Client: The target is a Halobacterial output domain-containing protein from Haloarculaceae, and the binder is a nanobody, each chain numbered sequentially from its first residue.
Target sequence: MHTAPDASSTTPDLSTTLEKTDSVAETVVRAVAAVEDDPIEALPPLTTAVDPDALAALFGSETVGHVSFTYYGHTVVVSSSDDIAVY
Starting nanobody: QVQLQESGGGLVQAGGSLRLSCTYSGQTSSIKRMGWFRQAPGKERETVATIVLSFGLTQYADAVKGRFTISRDNAKDTVYLEMNSLKPEDTAVYYCASSSSVSNRGPWDNWGQGTQVTVSS

Computed backbone of the complex, before any changes:
């Protein structure tokens, strides 16, 4: 019998700030690879988890918000404030 | 054990720039993440910037985004903090720290002695 949902973890395993010259997609892949301690080639293409146009649009002018998706077993949150969090 | 040595602090006018260096030595293969922290008199030590050494993934405090840049030179076992557009509020002792974990929840295992940065108005 299940009880109330577990609300214990709201802290990401890794947070990173995008640099102006960084690819969002490359940074997400590197962040998840770092958390898993896996080489980048072990990870599936990011396009299997999220539309790259949605990520690029997040950083257009007047955009405020975030995109959340599951990638390689992790919840990834990309914010218009240039933060990437891997849970 | 890991040893950390900061350098590059000093006195600078508001709007100026400084570059801090942190050289690490000892069992450096265990280091996965480096960070810069600062503590002003009467205040708690706060995170300024961190970098994951293997991939160069960085994180910045909101107060320094766009003004400060953390970088690494793995060949020289050195991490830098480039500080631009300095404000009097940036006056603090700056500390370098290292961690054997990439996780935000992981502890900071080793600390340097600190270097003073003073920004005059």
């Amino acid at each position: 019998m299940h009880t109330a949902p577990d609300a214990s973890s709201t802290t990401p395993d890794l947070s990173t700030t995008l640099e102006k010259t960084d690819s969002v997609a490359e940074t997400v892949v590197r962040a998840v690879a770092a958390v898993e301690d896996d080489p980048i080639e072990a990870l599936p293409p990011l396009t299997t988890a999220v539309d790259p146009d949605a990520l690029a649009a997040l950083f257009g002018s007047e955009t405020v918000g975030h995109v959340s998706f599951t990638y390689y077993g992790h919840t990834v949150v990309v914010s218009s404030s240039d933060d990437i969090a891997v849970y | 054990q890991v040893q950390l040595q900061e350098s590059g602090g000093g006195l600078v006018q508001a709007g100026g720039s400084l570059r801090l260096s942190c050289t690490y030595s000892g069992q450096t293969s265990s280091i996965k993440r480096m960070g810069w922290f600062r503590q002003a008199p009467g205040k708690e030590r706060e995170t300024v910037a961190t970098i994951v050494l293997s991939f160069g993934l960085t994180q910045y405090a909101d107060a320094v985004k766009g003004r400060f840049t953390i970088s690494r030179d793995n060949a020289k076992d050195t991490v830098y903090l480039e500080m631009n557009s300095l404000k009097p509020e940036d006056t603090a002792v700056y500390y370098c720290a290292s961690s054997s974990s990439v996780s935000n929840r992981g502890p900071w295992d080793n600390w340097g002695q600190g270097t003073q940065v003073t920004v005059s108005s």
No measured affinity stands behind anything said here; the structures and the binding outcomes alike are computed predictions.

Client: What is Asn104→Ile predicted to do to affinity for the target?

Consultant: Asn104 is in CDR3. Its backbone pairs with the backbone of the target's Asp13, while its side chain rests against Asp13 and Leu14 and hydrogen-bonds to Ser15. The swap is predicted to reduce affinity. The model no longer places residue 104 with confidence. Isoleucine can't hydrogen-bond to Ser15, which may be part of the cost.

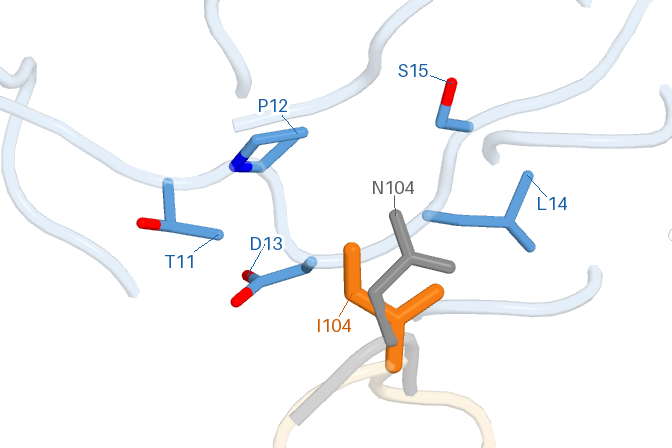
Asn104→Ile in close-up, with the old side chain in gray, the new one in orange and target residues, including Asp13, Leu14 and Ser15, in blue. Dashes in these pictures mark polar contacts in a single prediction; some don't hold up in repeat predictions, and the text doesn't count them.

Client: With Leu57→Gln instead, would the binder be expected to hold the target more firmly?

Consultant: Leu57, in CDR2, lies against Arg30 and Ala31 on a target helix. The prediction is no, less firmly. Gln57 has no reliable placement in the model. Glutamine is about as long as leucine but polar, so the likely loss is greasy contact with the helix.

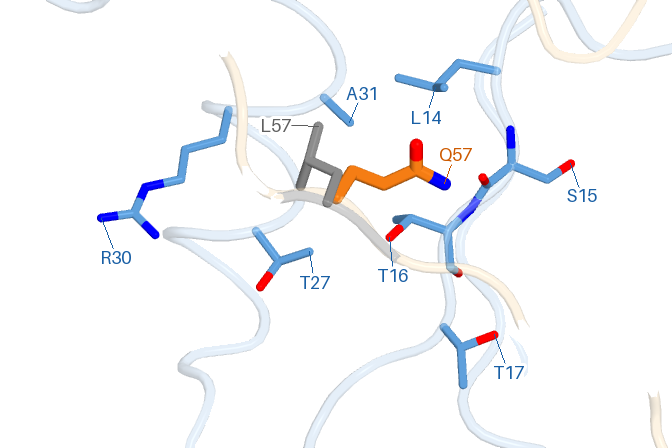
Leu57→Gln laid onto the earlier design's pose, near target residues Arg30 and Ala31.

Client: Which better describes the Phe55→Tyr variant: a stronger predicted binder than the working design, or a weaker one?

Consultant: Phe55, also in CDR2, sits against the target's Arg30, Ala33, Ala34 and Ile40. The variant is predicted to be the stronger binder, so Tyr55 is carried forward. The ring keeps all four neighbours. Elsewhere, Leu57 gains contact with Leu14, and Ser103 loses a hydrogen bond to the backbone of Asp13. Tyrosine keeps the aromatic ring and adds a hydroxyl, which may suit the edge of this patch, though the contacts listed for residue 55 don't show why.

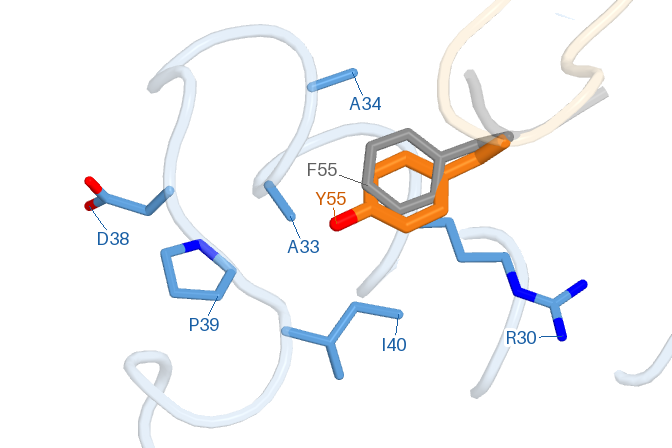
Phe55→Tyr beside target residues Arg30, Ala33, Ala34 and Ile40.

Client: What does Gln59→Ile do to predicted affinity?

Consultant: Gln59, in CDR2, lies against the target's Ser15. The swap is predicted to reduce affinity, and the model gives Ile59 no dependable position. Ser15 has polar neighbours in Thr16 and Thr17, so a purely greasy side chain is probably a poorer match there than glutamine.

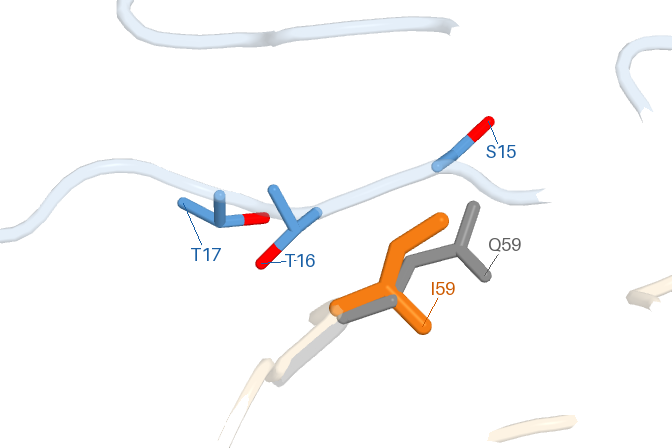
Gln59→Ile near target residues Ser15, Thr16 and Thr17.

Client: If Tyr55 became valine, Tyr55→Val, would the binder be expected to hold on more firmly?

Consultant: Tyr55 covers Arg30, Ala33, Ala34 and Ile40 on the target. The prediction is no, far less firmly. Val55 can't be placed with confidence. Valine is much smaller and has no ring, so it probably leaves much of that patch uncovered.

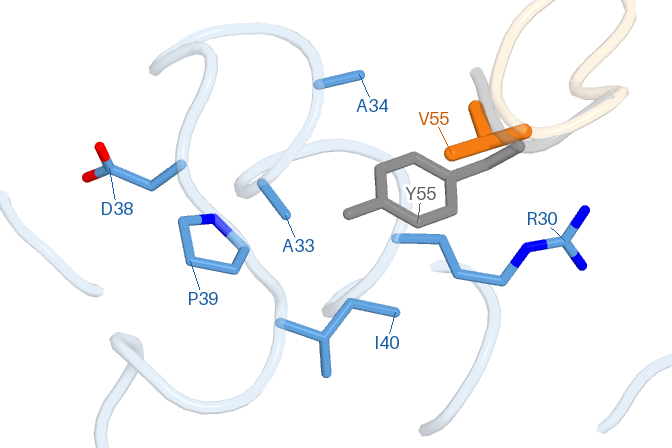
Tyr55→Val beside target residues Arg30, Ala33, Ala34 and Ile40.

Client: And the Val52→Leu/Leu57→Val/Val102→Asn design: is it predicted to be stronger than the working design, or weaker?

Consultant: Val52 makes only marginal contact with the target's Leu14 and Ala34. Leu57 reaches Leu14, Arg30 and Ala31, and Val102, in CDR3, lies against Leu14 and Ala34. The answer is neither: predicted binding is about equal, and the working design stays as it was.

Leu52 now rests on Leu14, Val57 touches Thr16 and Arg30, and the Asn102 side chain hydrogen-bonds to the backbone of Ala34. Tyr55 gains a bond to the backbone of Ala33 but leaves Arg30, and Thr58 loses its backbone bond to Thr16. Gains and losses may simply cancel; the three swaps can't be separated.

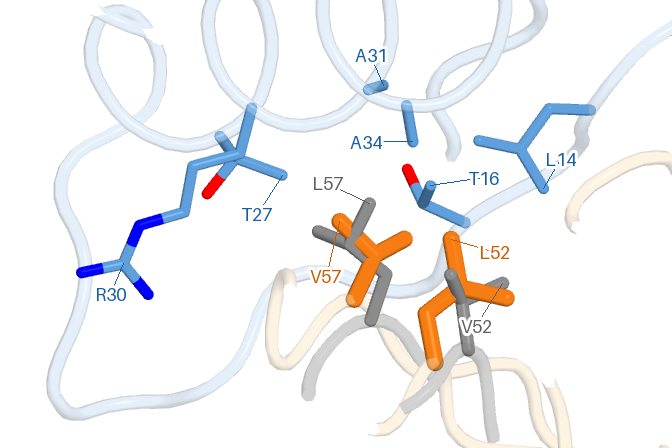
Leu57→Val and Val52→Leu near target residues Leu14, Thr16, Arg30 and Ala34.

Client: What does Ser54→Ala/Tyr55→Phe/Leu57→Tyr do to predicted affinity?

Consultant: Ser54 only grazes the target's Ala34. Tyr55 covers Arg30, Ala33, Ala34 and Ile40, and Leu57 contacts Leu14, Arg30 and Ala31. Together the swaps are predicted to reduce affinity sharply, and none of the three new residues settles in the model. Phe55 was workable in the starting design, so it probably isn't the whole cause, but this mixture doesn't isolate one.

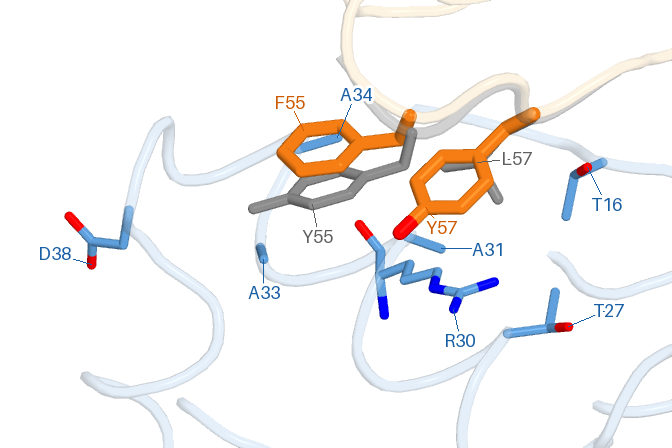
Leu57→Tyr and Tyr55→Phe laid onto the earlier design's pose, near target residues Arg30, Ala31, Ala33 and Ala34.

Client: Would Leu57→Asn alone be expected to give a firmer hold?

Consultant: Leu57 still lies against Leu14, Arg30 and Ala31 of the target. The prediction is no, far less firm. Asn57 has no trustworthy placement. Asparagine is both shorter than leucine and polar, so it likely gives up the greasy contact.

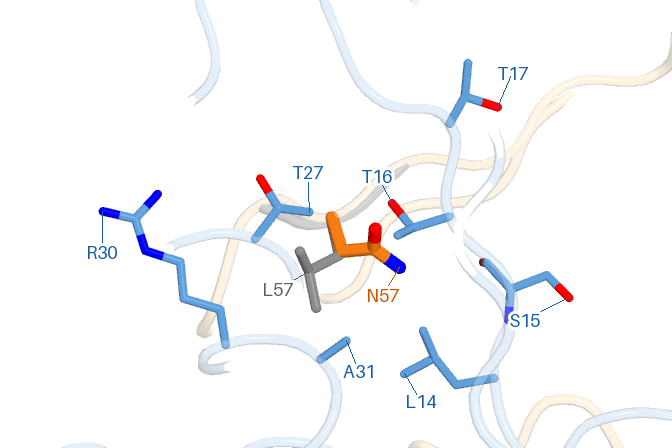
Leu57→Asn laid onto the earlier design's pose, near target residues Leu14, Arg30 and Ala31.

Client: Is the Tyr55→Ile variant a stronger predicted binder than the working design, or a weaker one?

Consultant: Tyr55 has the same four target neighbours: Arg30, Ala33, Ala34 and Ile40. The variant is predicted to be far weaker, with Ile55 left unplaced. Isoleucine is larger than valine and just as greasy, yet it fares badly too, which suggests that the aromatic ring matters here.

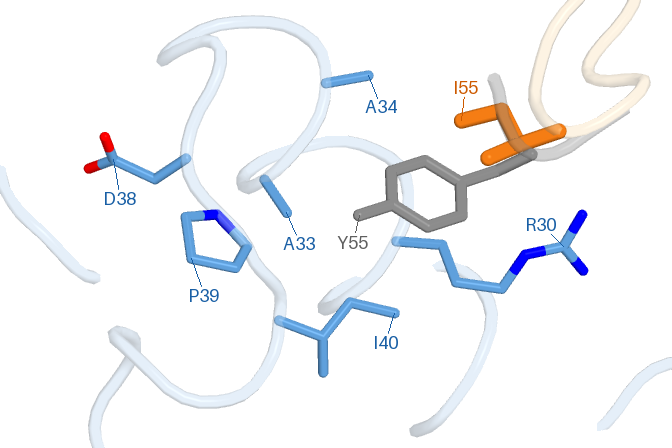
Tyr55→Ile beside target residues Arg30, Ala33, Ala34 and Ile40.

Client: What is Thr28→Ile/Ser103→Tyr/Asn104→Asp/Gly106→Ala predicted to do to affinity?

Consultant: Thr28, in CDR1, and Gly106, in CDR3, have no steady target contact, and Ser103 only brushes Asp13. Asn104 pairs backbone to backbone with Asp13, touches Asp13 and Leu14, and uses its side chain to bond to Ser15 and the backbone of Pro12. The set is predicted to raise affinity, so all four swaps are carried forward.

Tyr103 now lies against Asp13 and Val35 and hydrogen-bonds to the backbone of Val35. Asp104 keeps the backbone pairing and bonds to both the side chain and backbone of Ser15, but gives up Pro12. Tyr103's larger, aromatic side chain may account for much of the gain, though nothing here isolates it.

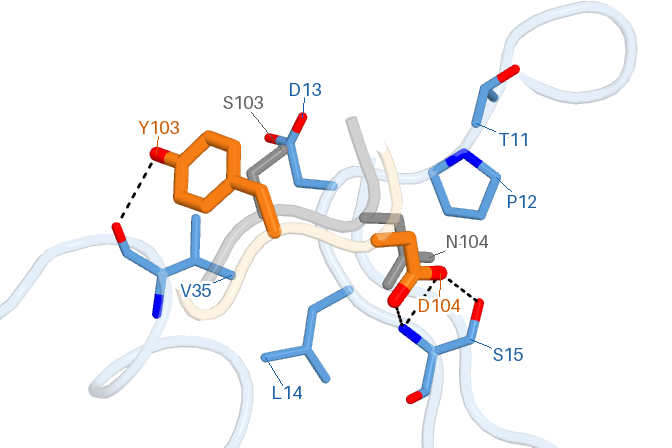
Asn104→Asp and Ser103→Tyr near target residues Asp13, Leu14, Ser15 and Val35.

Client: With Tyr55→Gly/Tyr103→Ser/Asp104→Asn, would the binder be expected to hold more firmly?

Consultant: Tyr55 covers its usual four target residues and also bonds to the backbone of Asp38. Tyr103 and Asp104 make the contacts just described with Asp13, Leu14, Ser15 and Val35. The prediction is no, far less firmly. Gly55 touches nothing steadily, Ser103 returns to a slight brush with Asp13, and Asn104 recovers its bond to Pro12. Leu57 also loses Leu14. Ser103 and Asn104 both belonged to an earlier working design, so the missing side chain at 55 is the likelier main cause, though not a proven one.

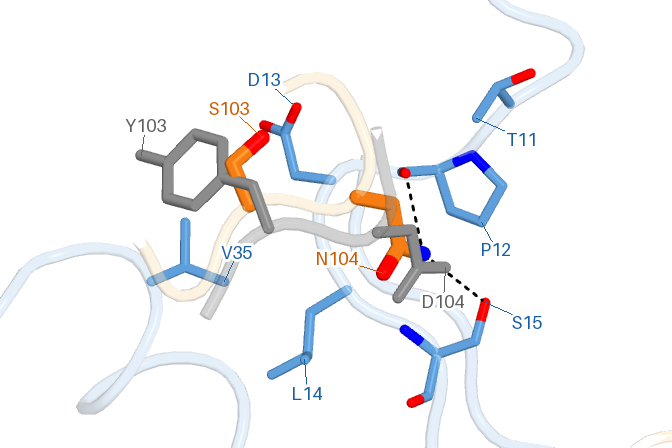
Asp104→Asn and Tyr103→Ser near target residues Asp13, Leu14, Ser15 and Val35.

Client: Which describes Ser54→Asn/Tyr55→Asn/Leu57→Met/Arg105→Ser: a stronger predicted binder, or a weaker one?

Consultant: Ser54 grazes Ala34, and Tyr55 has its four neighbours plus the bond to Asp38. Leu57 contacts Leu14, Thr16, Arg30 and Ala31, while Arg105, in CDR3, forms a salt bridge with the target's Asp13. The variant is predicted to be far weaker. Met57 keeps every contact of Leu57, but Asn55 retains only a backbone hydrogen bond to Arg30, and Asn54 and Ser105 have no steady contact. The loss of the ring at 55 and the positive charge at 105 probably both matter, in unknown shares.

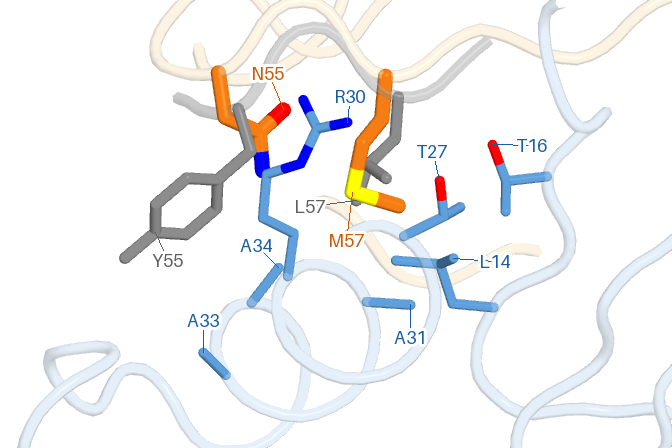
Leu57→Met and Tyr55→Asn near target residues Leu14, Arg30, Ala31, Ala33 and Ala34.

Client: What does Leu57→Lys/Tyr103→Arg/Asp104→Gly/Arg105→Leu do to predicted affinity?

Consultant: These four residues supply the Leu57 contacts with Leu14, Thr16, Arg30 and Ala31, the Tyr103 contacts with Asp13 and Val35, the Asp104 bonds to Asp13 and Ser15, and the Arg105 salt bridge with Asp13. The prediction is a sharp reduction, with none of the new residues confidently placed. One plausible contributor is Lys57, which brings a positive charge close to the target's Arg30, but the swaps can't be told apart.

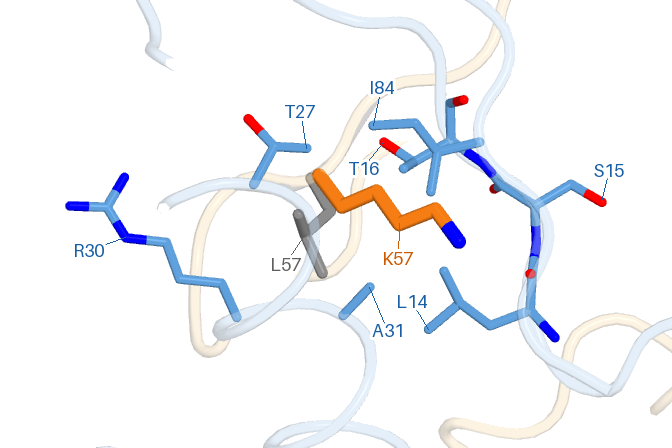
Leu57→Lys laid onto the earlier design's pose, near target residues Leu14, Thr16, Arg30 and Ala31.

Client: Would Ile28→Thr/Ser54→Asn/Asp104→Leu be expected to give a firmer hold?

Consultant: Ile28 has no steady contact and Ser54 only grazes Ala34. Asp104 pairs with the backbone of Asp13, touches Leu14 and bonds to Ser15. The prediction is yes, firmer, and all three swaps are carried forward.

Leu104 keeps the backbone pairing and lies against Pro12, Asp13 and Leu14, while the Ser15 bonds disappear. Thr28 and Asn54 make no steady contact, and Tyr55 loses Arg30. Greasy contact with Pro12 and Leu14 may repay the lost bonds. If so, losing the Ser15 bond can't fully explain the poor result for Ile104; its different branching, or the different surrounding design, may also count.

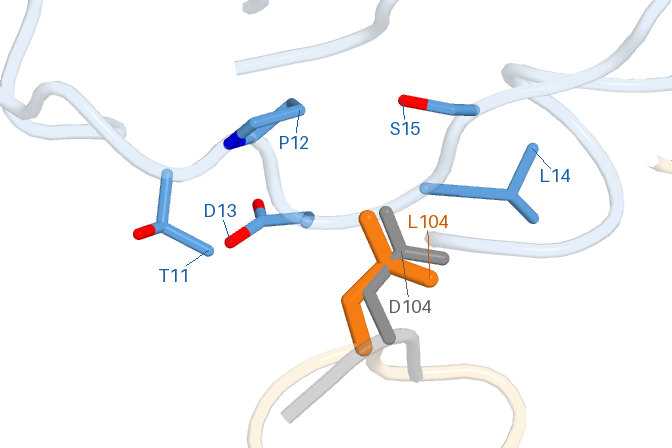
Asp104→Leu near target residues Pro12, Asp13, Leu14 and Ser15.

Client: Is the Leu57→Ala variant a stronger predicted binder than the working design, or a weaker one?

Consultant: Leu57 contacts Leu14, Thr16, Arg30 and Ala31 on the target. The variant is predicted to be far weaker, and Ala57 isn't reliably placed. Alanine is greasy but small, so it probably can't fill the space leucine does.

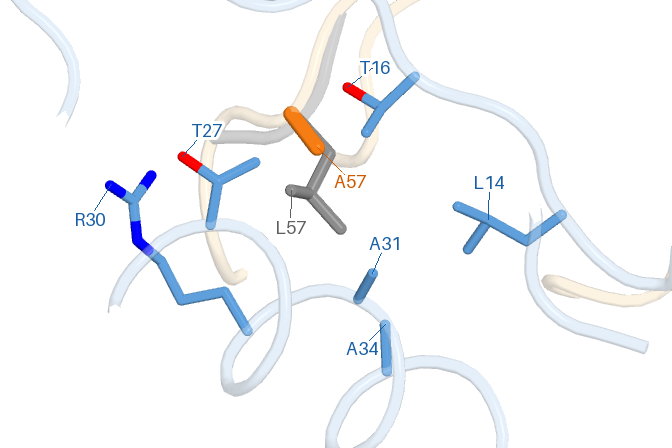
Leu57→Ala laid onto the earlier design's pose, near target residues Leu14, Thr16, Arg30 and Ala31.

Client: What does Leu57→Tyr, on its own, do to predicted affinity?

Consultant: The leucine being replaced has those same four neighbours. The swap is predicted to reduce affinity sharply, again without a confident placement. Tyrosine is bulkier and carries a hydroxyl, so it probably fits poorly where leucine sits.

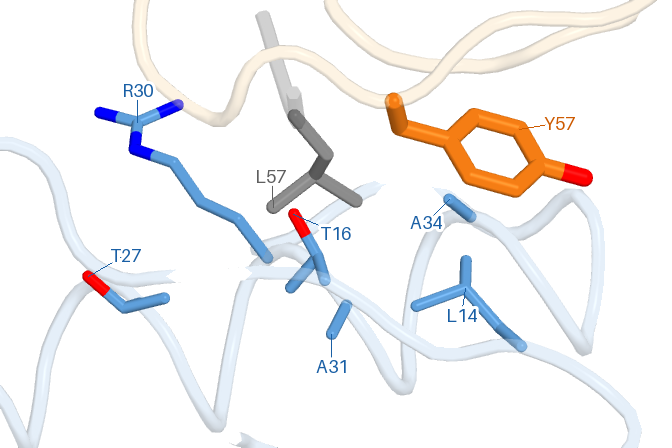
Leu57→Tyr near target residues Leu14, Thr16, Arg30 and Ala31.

Client: Which design stands as the overall best?

Consultant: The one that took in Ile28→Thr/Ser54→Asn/Asp104→Leu. Against the starting nanobody it carries Asn54, Tyr55, Tyr103, Leu104 and Ala106, and it is predicted to bind far better.
Final nanobody: QVQLQESGGGLVQAGGSLRLSCTYSGQTSSIKRMGWFRQAPGKERETVATIVLNYGLTQYADAVKGRFTISRDNAKDTVYLEMNSLKPEDTAVYYCASSSSVYLRAPWDNWGQGTQVTVSS

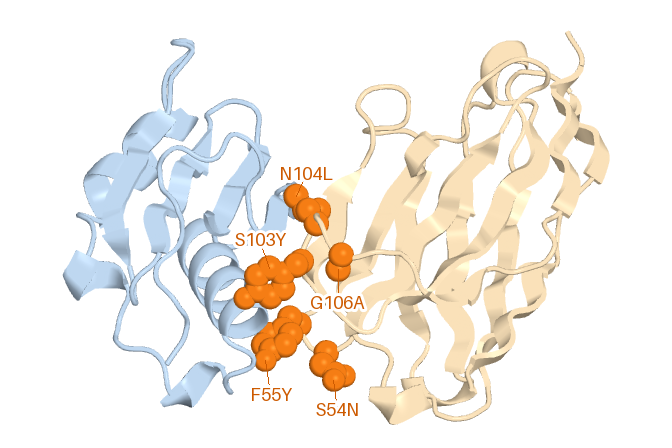
The whole final complex, with the target in pale blue, the binder in pale orange and the side chains that differ from the start as orange spheres.

Client: So what does this target want from a binder?

Consultant: The predictions favor a greasy, mid-sized side chain at 57, against Leu14, Thr16, Arg30 and Ala31. Leucine serves best; glutamine, asparagine, alanine and tyrosine each lose on their own. Valine held level only alongside other swaps, and methionine appeared only in a losing mixture.

Position 55 wants an aromatic ring over Ala33, Ala34 and Ile40, with tyrosine favored over phenylalanine. Valine and isoleucine are poor choices, and glycine and asparagine fell in mixtures.

In CDR3, Tyr103 and Leu104 look favorable beside Asp13, Val35, Pro12 and Leu14, though each arrived with other swaps. Isoleucine at 104 is best avoided, at least in the starting design. Arg105 seems worth keeping: in the final model it bonds to Ser9 and the backbone of Thr11, and both designs that replaced it lost, again in mixtures.

Gln59 suits Ser15 better than isoleucine does. Thr58 and Tyr60 bond to the strand at Thr16 and Thr17, while Lys32 and Lys65 pair with Asp37 and Asp83; none of these four was varied, so keeping them is the cautious choice.